Q: What is the target, and where does the binder sit?

A: It is an acyl carrier protein from Bacteroidota. The site centers on a largely hydrophobic helix, with charged residues and loops around it.

Q: The target sequence is: MENKTNQRTLYKVLRKTGVRRDRIKLEASFTDDLNFDQVDWALFVFYLEGLFKIQLEDQEITELSLVNDTLEIVNKRTKVEFS

The starting design, an 81-residue minibinder, is: EEFVKLSLSEVVRVARFSRPYMALILEYIKARKKRDSREVLSEAIEMIRQLARFLKKKGVSPEVIEFVVEVLIKMAKIELQ

Here is the predicted structure of the unmutated complex.
Amino acid sequence: MENKTNQRTLYKVLRKTGVRRDRIKLEASFTDDLNFDQVDWALFVFYLEGLFKIQLEDQEITELSLVNDTLEIVNKRTKVEFS
Amino acid sequence: EEFVKLSLSEVVRVARFSRPYMALILEYIKARKKRDSREVLSEAIEMIRQLARFLKKKGVSPEVIEFVVEVLIKMAKIELQ
């Protein structure tokens, strides 16, 4: 349930950067398959952090290669439990 | 190729720096959904040019301003297509 909701939101973020819907797949590479340039990364970070209400660490961002990498990060961030 | 000199960490910092300006442009566009998109885009581009002049007066580097402008223009075009 939560994973599918996060996936739908992530795909919305990608569409807001201008990526065609038919190119969006979890296994897609940001640079190789989606042709992200630095402007695309800026838009992506803006919408990602805004829609998920998170702030990514620089290390997390530099480790992003596939769309699925992002989904894993947001899933962990949105499931962090309280003690 | 004009912006390839920024590191990804710099891109993130600029994206966060740009957040209030992106929000301003988005709200402008959203309020005018019923108008002709080409007219609204032209108005948004003029707002972005005025923002660029403001940022220059605030001492923001030309490279950062150019990048912010490109981000805002691309966002506006996507939102109005």

How do they meet?

A: Binder helices 1 and 3 lie against the target helix bearing Trp41, Ala42, Leu43 and Phe46, with salt bridges to target Lys16, Asp40 and Glu49. All structures and binding outcomes here are computed, not measured. Mutations are always in the binder, and each round is compared with the working design, the best so far.

Q: The first round is Ser9→Gly + Ile78→Val. What happens?

A: Ser9 has no steady contact, while Ile78 rests on target Lys16, Thr17 and Gly18. Predicted affinity is essentially unchanged, so the starting design stays. Valine gives up Thr17, suggesting that isoleucine's extra carbon matters little.

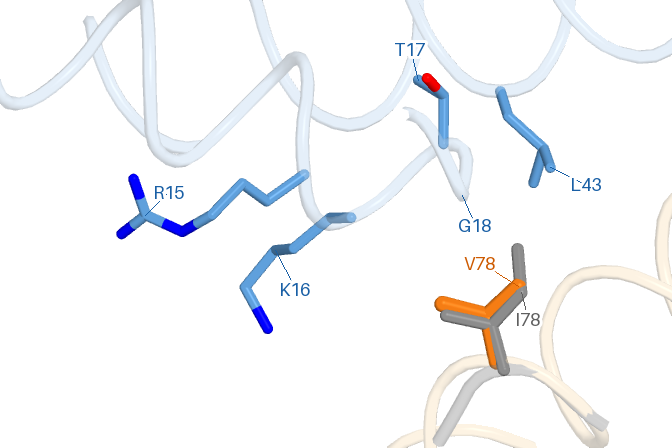
Ile78→Val near target Lys16, Thr17 and Gly18, with the old side chain gray, the new one orange and target residues blue. These views use one predicted model apiece and draw its polar contacts as dashes; the text counts only contacts that most of the models share.

Q: And Val4→Ile + Met22→Gln + Met75→Phe?

A: Val4 grazes target Gln38, Met22 covers Leu43 and Phe46, and Met75 meets Leu43 and Tyr47. The set is predicted to weaken binding greatly and is dropped. No reliable pose emerges. A polar amide and a rigid ring may suit this hydrophobic patch less than flexible methionines do.

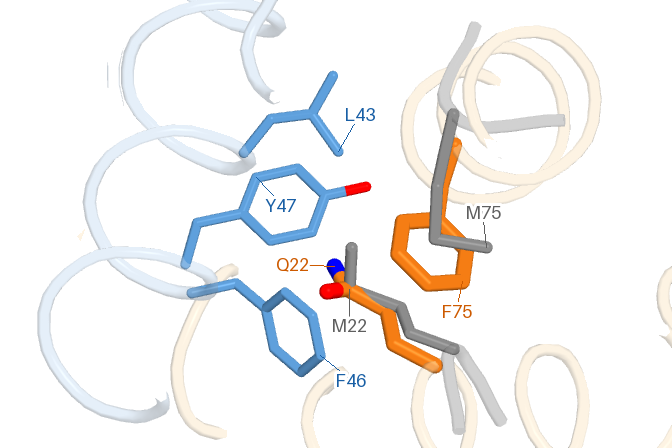
Met22→Gln and Met75→Phe beside target Leu43, Phe46 and Tyr47.

Q: What about Ser9→Leu + Leu55→Met + Ile78→Val?

A: Of these, only Ile78 touches the target, at Lys16 through Gly18. This is a predicted gain, and all three mutations enter the working design. Leu9 reaches target Asp58 and Thr62, and binder Arg16 adds a salt bridge to Asp58, though binder Leu8 leaves Ile61. Since Met55 makes no steady contact and Val78 appeared in a neutral round, the longer side chain at 9 is the likeliest contributor.

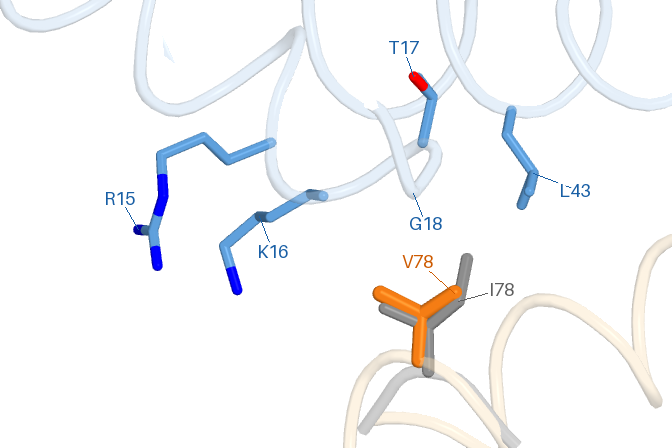
Ile78→Val beside target Lys16, Thr17 and Gly18.

Q: How does Leu6→Gly + Leu8→Arg + Ala15→Pro fare?

A: Leu6's backbone hydrogen-bonds to target Gln38, Leu8 lies on Trp41 and Thr62, and Ala15 on Ala42 and Val45. Predicted affinity is far lower, so none is kept. The binder finds no convincing placement. Proline may distort helix 1, while arginine brings charge to a hydrophobic contact.

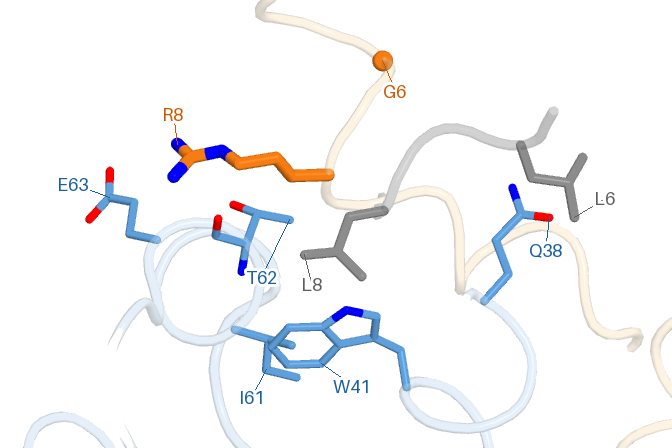
Leu6→Gly and Leu8→Arg, overlaid on the earlier pose, near target Gln38, Trp41 and Thr62.

Q: Next is Leu6→Phe + Leu26→Tyr + Glu70→Ala.

A: Leu6 has its backbone bond to target Gln38, Leu26 touches Phe46, and Glu70 skims Val39. No real change in binding is predicted, and the working design stands. Phe6 preserves the bond, which needs no particular side chain to form, and Tyr26 trades target Phe46 for Tyr47, apparently an even exchange.

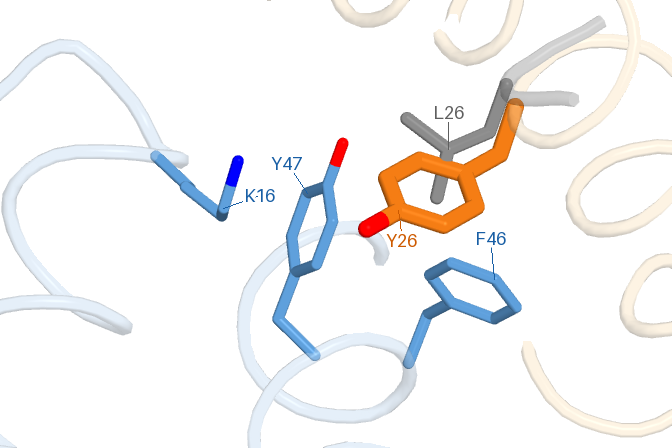
Leu26→Tyr near target Phe46 and Tyr47.

Q: What does Leu26→Met + Glu70→Lys do?

A: Leu26 sits on target Phe46, and Glu70 hardly reaches Val39. The pair is expected to reduce affinity sharply and is discarded. Both new residues make the same contacts, but binder Met75 loses target Tyr47 and Val78 loses Gly18. Those small shifts don't explain so large a drop.

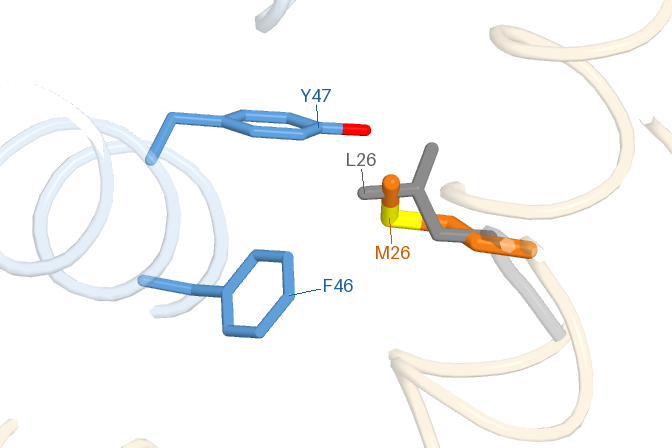
Leu26→Met near target Phe46 and Tyr47.

Q: And Phe67→Trp + Glu70→Arg?

A: Phe67 spans target Gln38, Val39 and Ala42, with Glu70 at the fringe of Val39. The result is a large predicted loss, so both are left out. Trp67 retains only Gln38, and binder Arg16 loses its bridge to Asp58. Tryptophan may be too bulky here, although this is also another loss with a positive charge at 70.

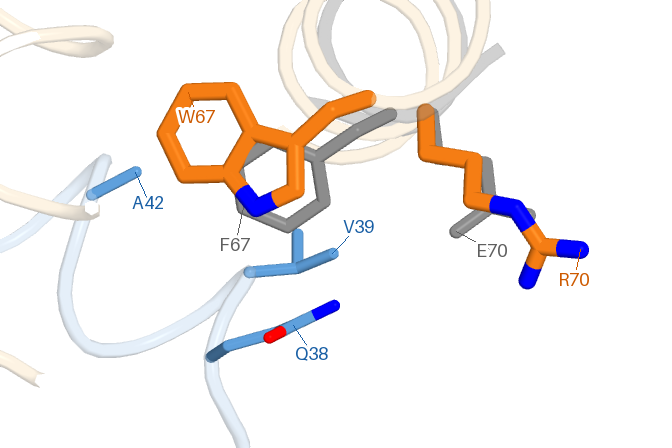
Phe67→Trp and Glu70→Arg beside target Gln38, Val39 and Ala42.

Q: What follows from Val11→Ala + Arg19→Phe + Phe67→His?

A: Val11 nestles against target Gln38, Trp41 and Ala42. Arg19 lies on Phe46 and pairs with Glu49, and Phe67 covers Gln38, Val39 and Ala42. The combination is predicted to impair binding severely and is rejected. With no dependable pose, one can only infer that smaller or more polar residues at 11 and 67 strip the packing around target Ala42.

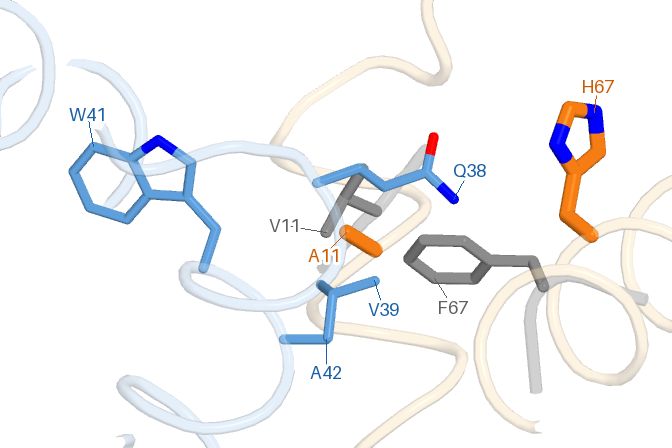
Val11→Ala and Phe67→His around target Gln38, Val39, Trp41 and Ala42.

Q: How about Leu8→Met + Glu79→Gln?

A: Leu8 contacts target Trp41 and Thr62, while Glu79 forms a salt bridge with Lys16 and a hydrogen bond with Tyr47. Predicted affinity holds level, and nothing is adopted. Met8 packs against Trw41's ring and Ile61, whereas Gln79 only brushes its former partners. Glu79's polar links therefore seem dispensable, unless methionine compensates.

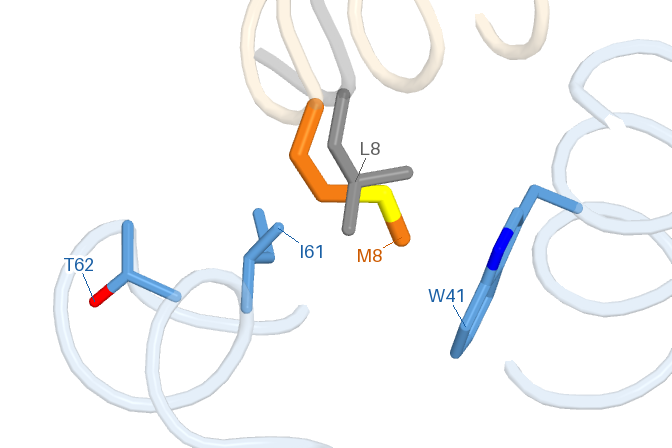
Leu8→Met near target Trp41, Ile61 and Thr62.

Q: Then Arg16→Gln + Glu70→Ser?

A: Binder Arg16 bridges to target Glu49 and Asp58 and hydrogen-bonds to the Leu56 backbone; Glu70 is marginal at Val39. These mutations are predicted to weaken binding substantially and are not kept. Gln16 manages only a hydrogen bond to Glu49. This acidic patch probably needs arginine's charge and reach, though Ser70 may contribute to the loss.

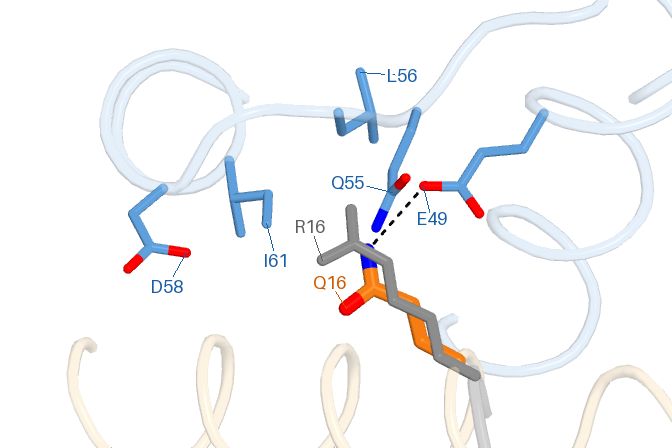
Arg16→Gln near target Glu49, Leu56 and Asp58.

Q: What about Arg19→Tyr + Ala23→Glu?

A: Arg19 rests on target Phe46 and pairs with Glu49, and Ala23 scarcely reaches Phe46. The pair is expected to enhance affinity, and both join the working design. Tyr19 stays on Phe46 and hydrogen-bonds to Glu49 and the Val45 backbone, while Glu23 now packs against Phe46. Binder Leu8 and Leu9 pick up Ile61, though Arg16 loses Asp58 and Ala15 loses Val45. Fuller coverage of target Phe46 may help, but neither mutation is isolated.

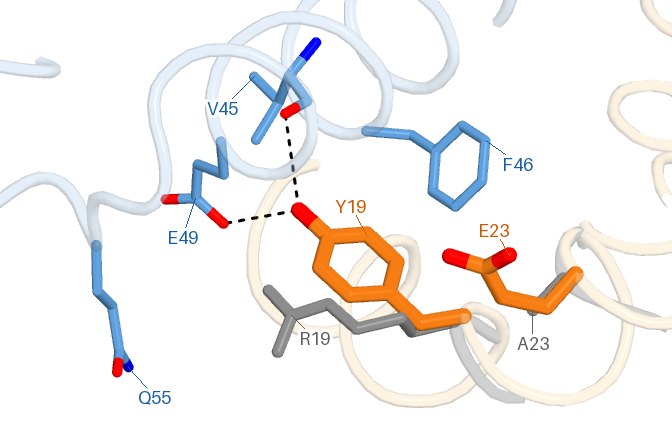
Arg19→Tyr and Ala23→Glu beside target Val45, Phe46 and Glu49.

Q: And Ala15→Val + Tyr19→Arg?

A: Ala15 touches target Ala42, while Tyr19 engages Val45, Phe46 and Glu49. Binding is predicted to stay about the same, so the working design remains. Val15 extends to Val45 and Phe46, and Arg19 lies on Phe46 and bonds to its backbone. Either the extra packing offsets losing tyrosine, or tyrosine is not essential.

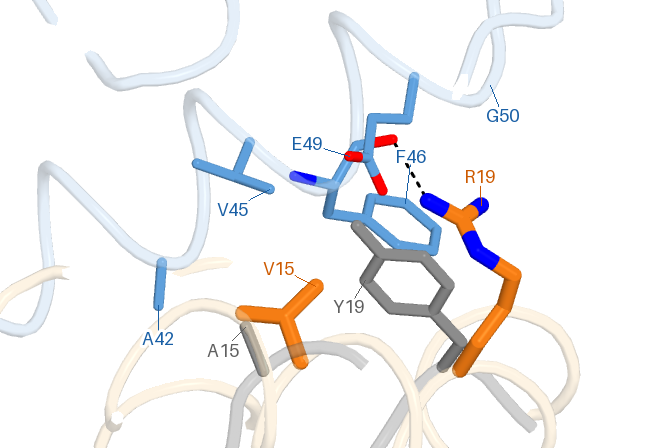
Ala15→Val and Tyr19→Arg near target Ala42, Val45, Phe46 and Glu49.

Q: What if it is Ala15→Val + Tyr19→Arg + Glu70→Val?

A: Ala15 and Tyr19 start as before, and Glu70 grazes target Val39. There is no clear predicted gain or loss, and the set is passed over. Val15 and Arg19 repeat their contacts. Val70 packs against Val39, but comparison with the previous round suggests this adds little.

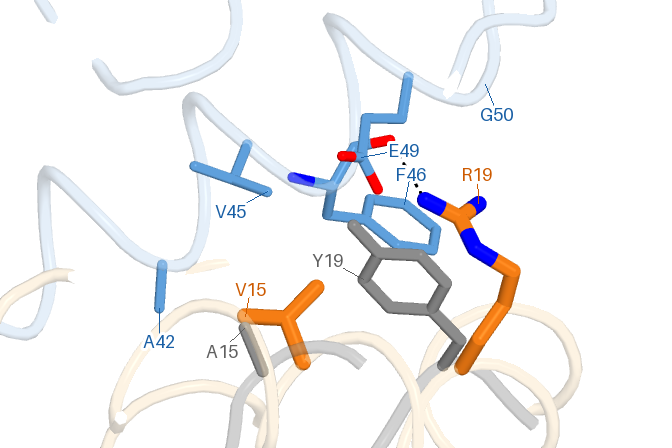
Ala15→Val and Tyr19→Arg beside target Ala42, Val45 and Phe46.

Q: How does Leu6→Glu + Leu26→Tyr turn out?

A: Leu6 bonds through its backbone to target Gln38, and Leu26 meets Phe46. Predicted affinity barely moves, so neither is retained. Glu6 has no steady contact, hinting that the bond is optional. Tyr26 turns to target Lys16 and Tyr47, while binder Met75 shifts from Tyr47 to Phe46, perhaps filling in for leucine.

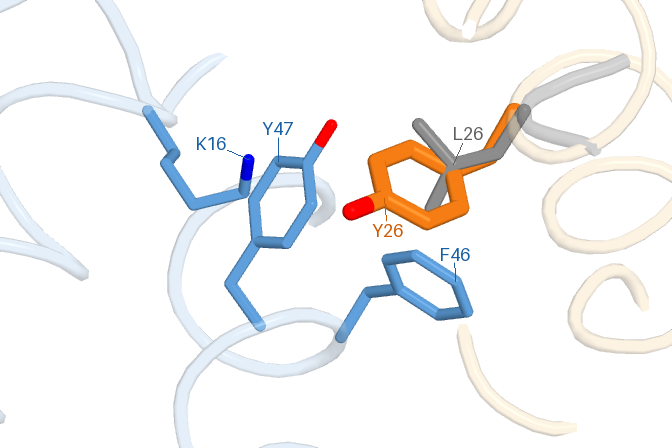
Leu26→Tyr among target Lys16, Phe46 and Tyr47.

Q: And Leu6→Phe + Leu26→Tyr + Glu27→Asn?

A: Leu6 and Leu26 contact target Gln38 and Phe46 respectively, and Glu27 has no steady partner. The prediction is about even, leaving the working design in place. Phe6 keeps the backbone bond and also leans on Gln38, Tyr26 and Met75 rearrange as before, and Asn27 stays clear. Contacts seem mostly redistributed.

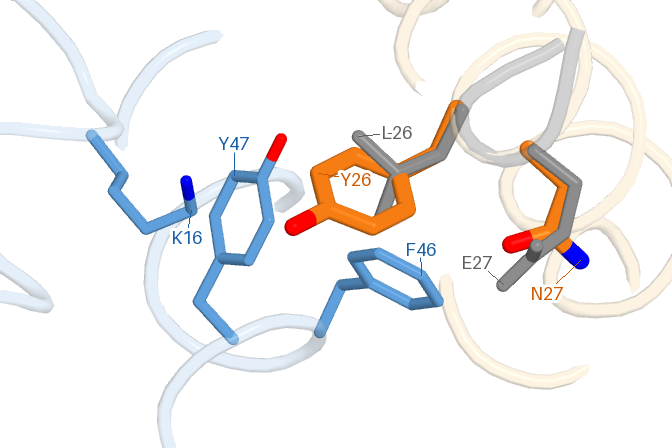
Leu26→Tyr and Glu27→Asn near target Lys16, Phe46 and Tyr47.

Q: What comes of Arg16→Glu + Phe67→Thr + Glu70→Ser?

A: Arg16 engages target Glu49, Gln55 and the Leu56 backbone. Phe67 covers Gln38, Val39 and Ala42, and Glu70 skims Val39. Predicted affinity is much lower, and all three are dropped. No trustworthy pose forms. Glu16 would likely repel target Glu49, and threonine would leave much of the phenyl ring's space empty.

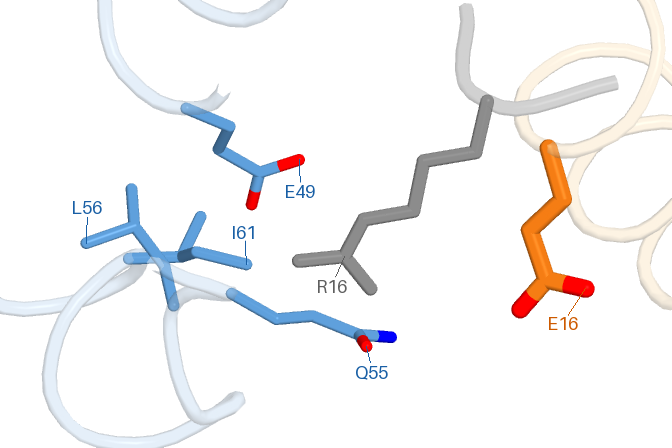
Arg16→Glu, overlaid on the earlier pose, near target Glu49, Gln55 and Leu56.

Q: What about Leu6→Phe + Ser42→Glu?

A: Leu6 has its backbone bond to target Gln38, and binder Ser42, in helix 2, has no steady contact. Affinity is expected to remain similar, so neither carries forward. Phe6 adds packing on Gln38 and Glu42 stays off the target, while binder Met75 and Glu79 lose Tyr47. The ring at 6 seems to offer little.

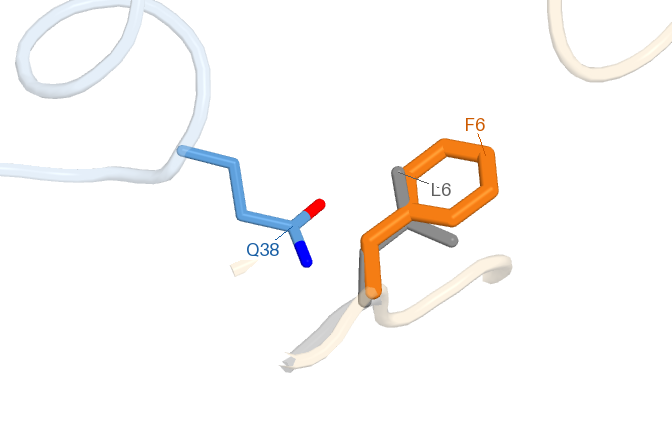
Leu6→Phe beside target Gln38.

Q: And Leu9→Lys + Glu23→Arg?

A: Leu9 lies across target Asp58, Ile61 and Thr62, and Glu23 against Phe46. Predicted binding is much the same, and the working design is unchanged. Lys9 keeps only Asp58, while Arg23 still packs on Phe46. At both positions, length may matter more than charge.

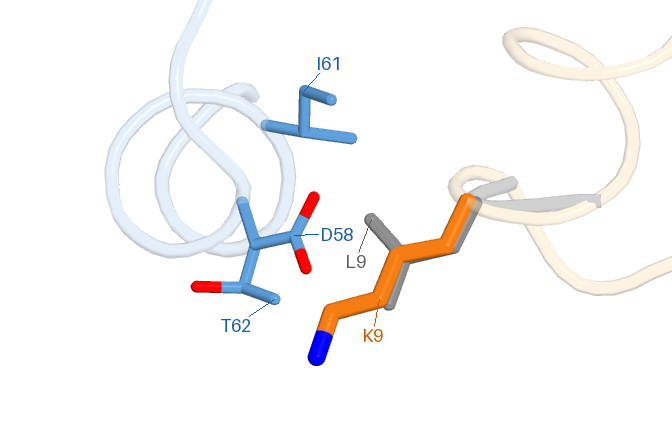
Leu9→Lys near target Asp58, Ile61 and Thr62.

Q: How does Phe3→Tyr + Lys74→Asp + Met75→Phe fare?

A: Phe3 has no steady contact. Lys74 lies along target Val39 and Leu43 and pairs with Asp40, while Met75 touches Leu43 and Tyr47. A large predicted loss rules the set out. The pose is uncertain, but Asp74 would put like charge beside target Asp40, and Phe75 may crowd Leu43.

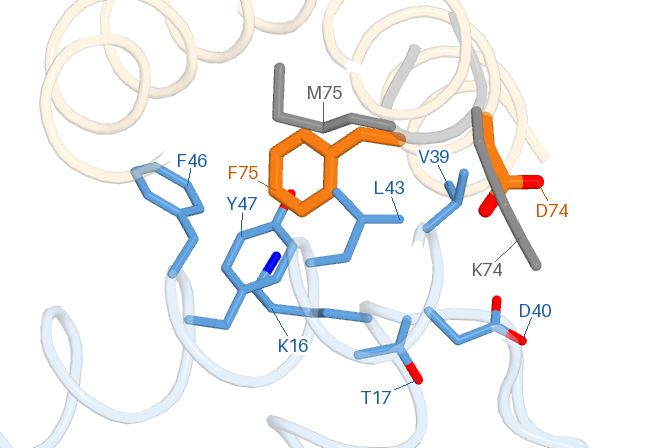
Lys74→Asp and Met75→Phe, overlaid on the earlier pose, near target Val39, Asp40, Leu43 and Tyr47.

Q: Which design is best overall?

A: The one carrying Ser9→Leu + Arg19→Tyr + Ala23→Glu + Leu55→Met + Ile78→Val. Its predicted affinity is higher than the starting design's, and its interface is modelled with confidence.

Its sequence is: EEFVKLSLLEVVRVARFSYPYMELILEYIKARKKRDSREVLSEAIEMIRQLARFMKKKGVSPEVIEFVVEVLIKMAKVELQ

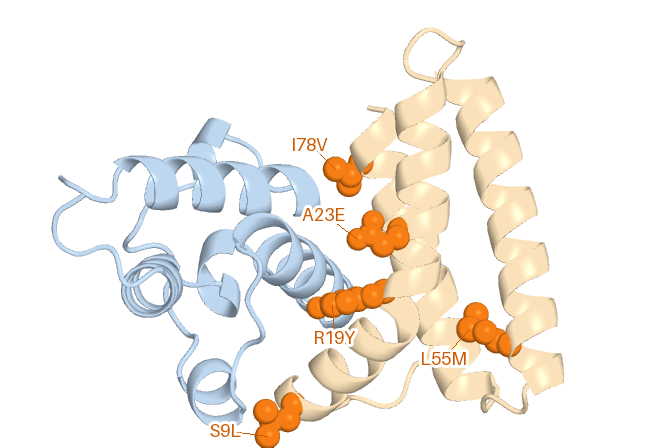
The final complex, with the target pale blue, the binder pale orange and side chains that differ from the start as orange spheres.

Q: So what does this target want from a binder?

A: The predictions favor hydrophobic coverage of its central helix: binder Leu8, Val11 and Val12 around target Trp41 and Val45, Phe67 and Val71 over Val39 and Ala42, and Met22 and Met75 along Leu43, Phe46 and Tyr47. Beside that core, they favor positive charge, with binder Arg16 facing target Glu49 and Lys74 facing Asp40.

Longer side chains at binder 9, toward target Asp58, and at 23, against Phe46, accompany the predicted gains. Position 19 accepts tyrosine or arginine, 15 alanine or valine, and 78 isoleucine or valine, while 6 is fairly permissive.

The predictions argue against removing or reversing the charge at 16 or 74, replacing Phe67, putting phenylalanine at 75 or proline at 15, and making 8 or 22 polar. Positive charge at 70 is also suspect. These warnings all come from combined mutations, so the blame on any single one is an inference.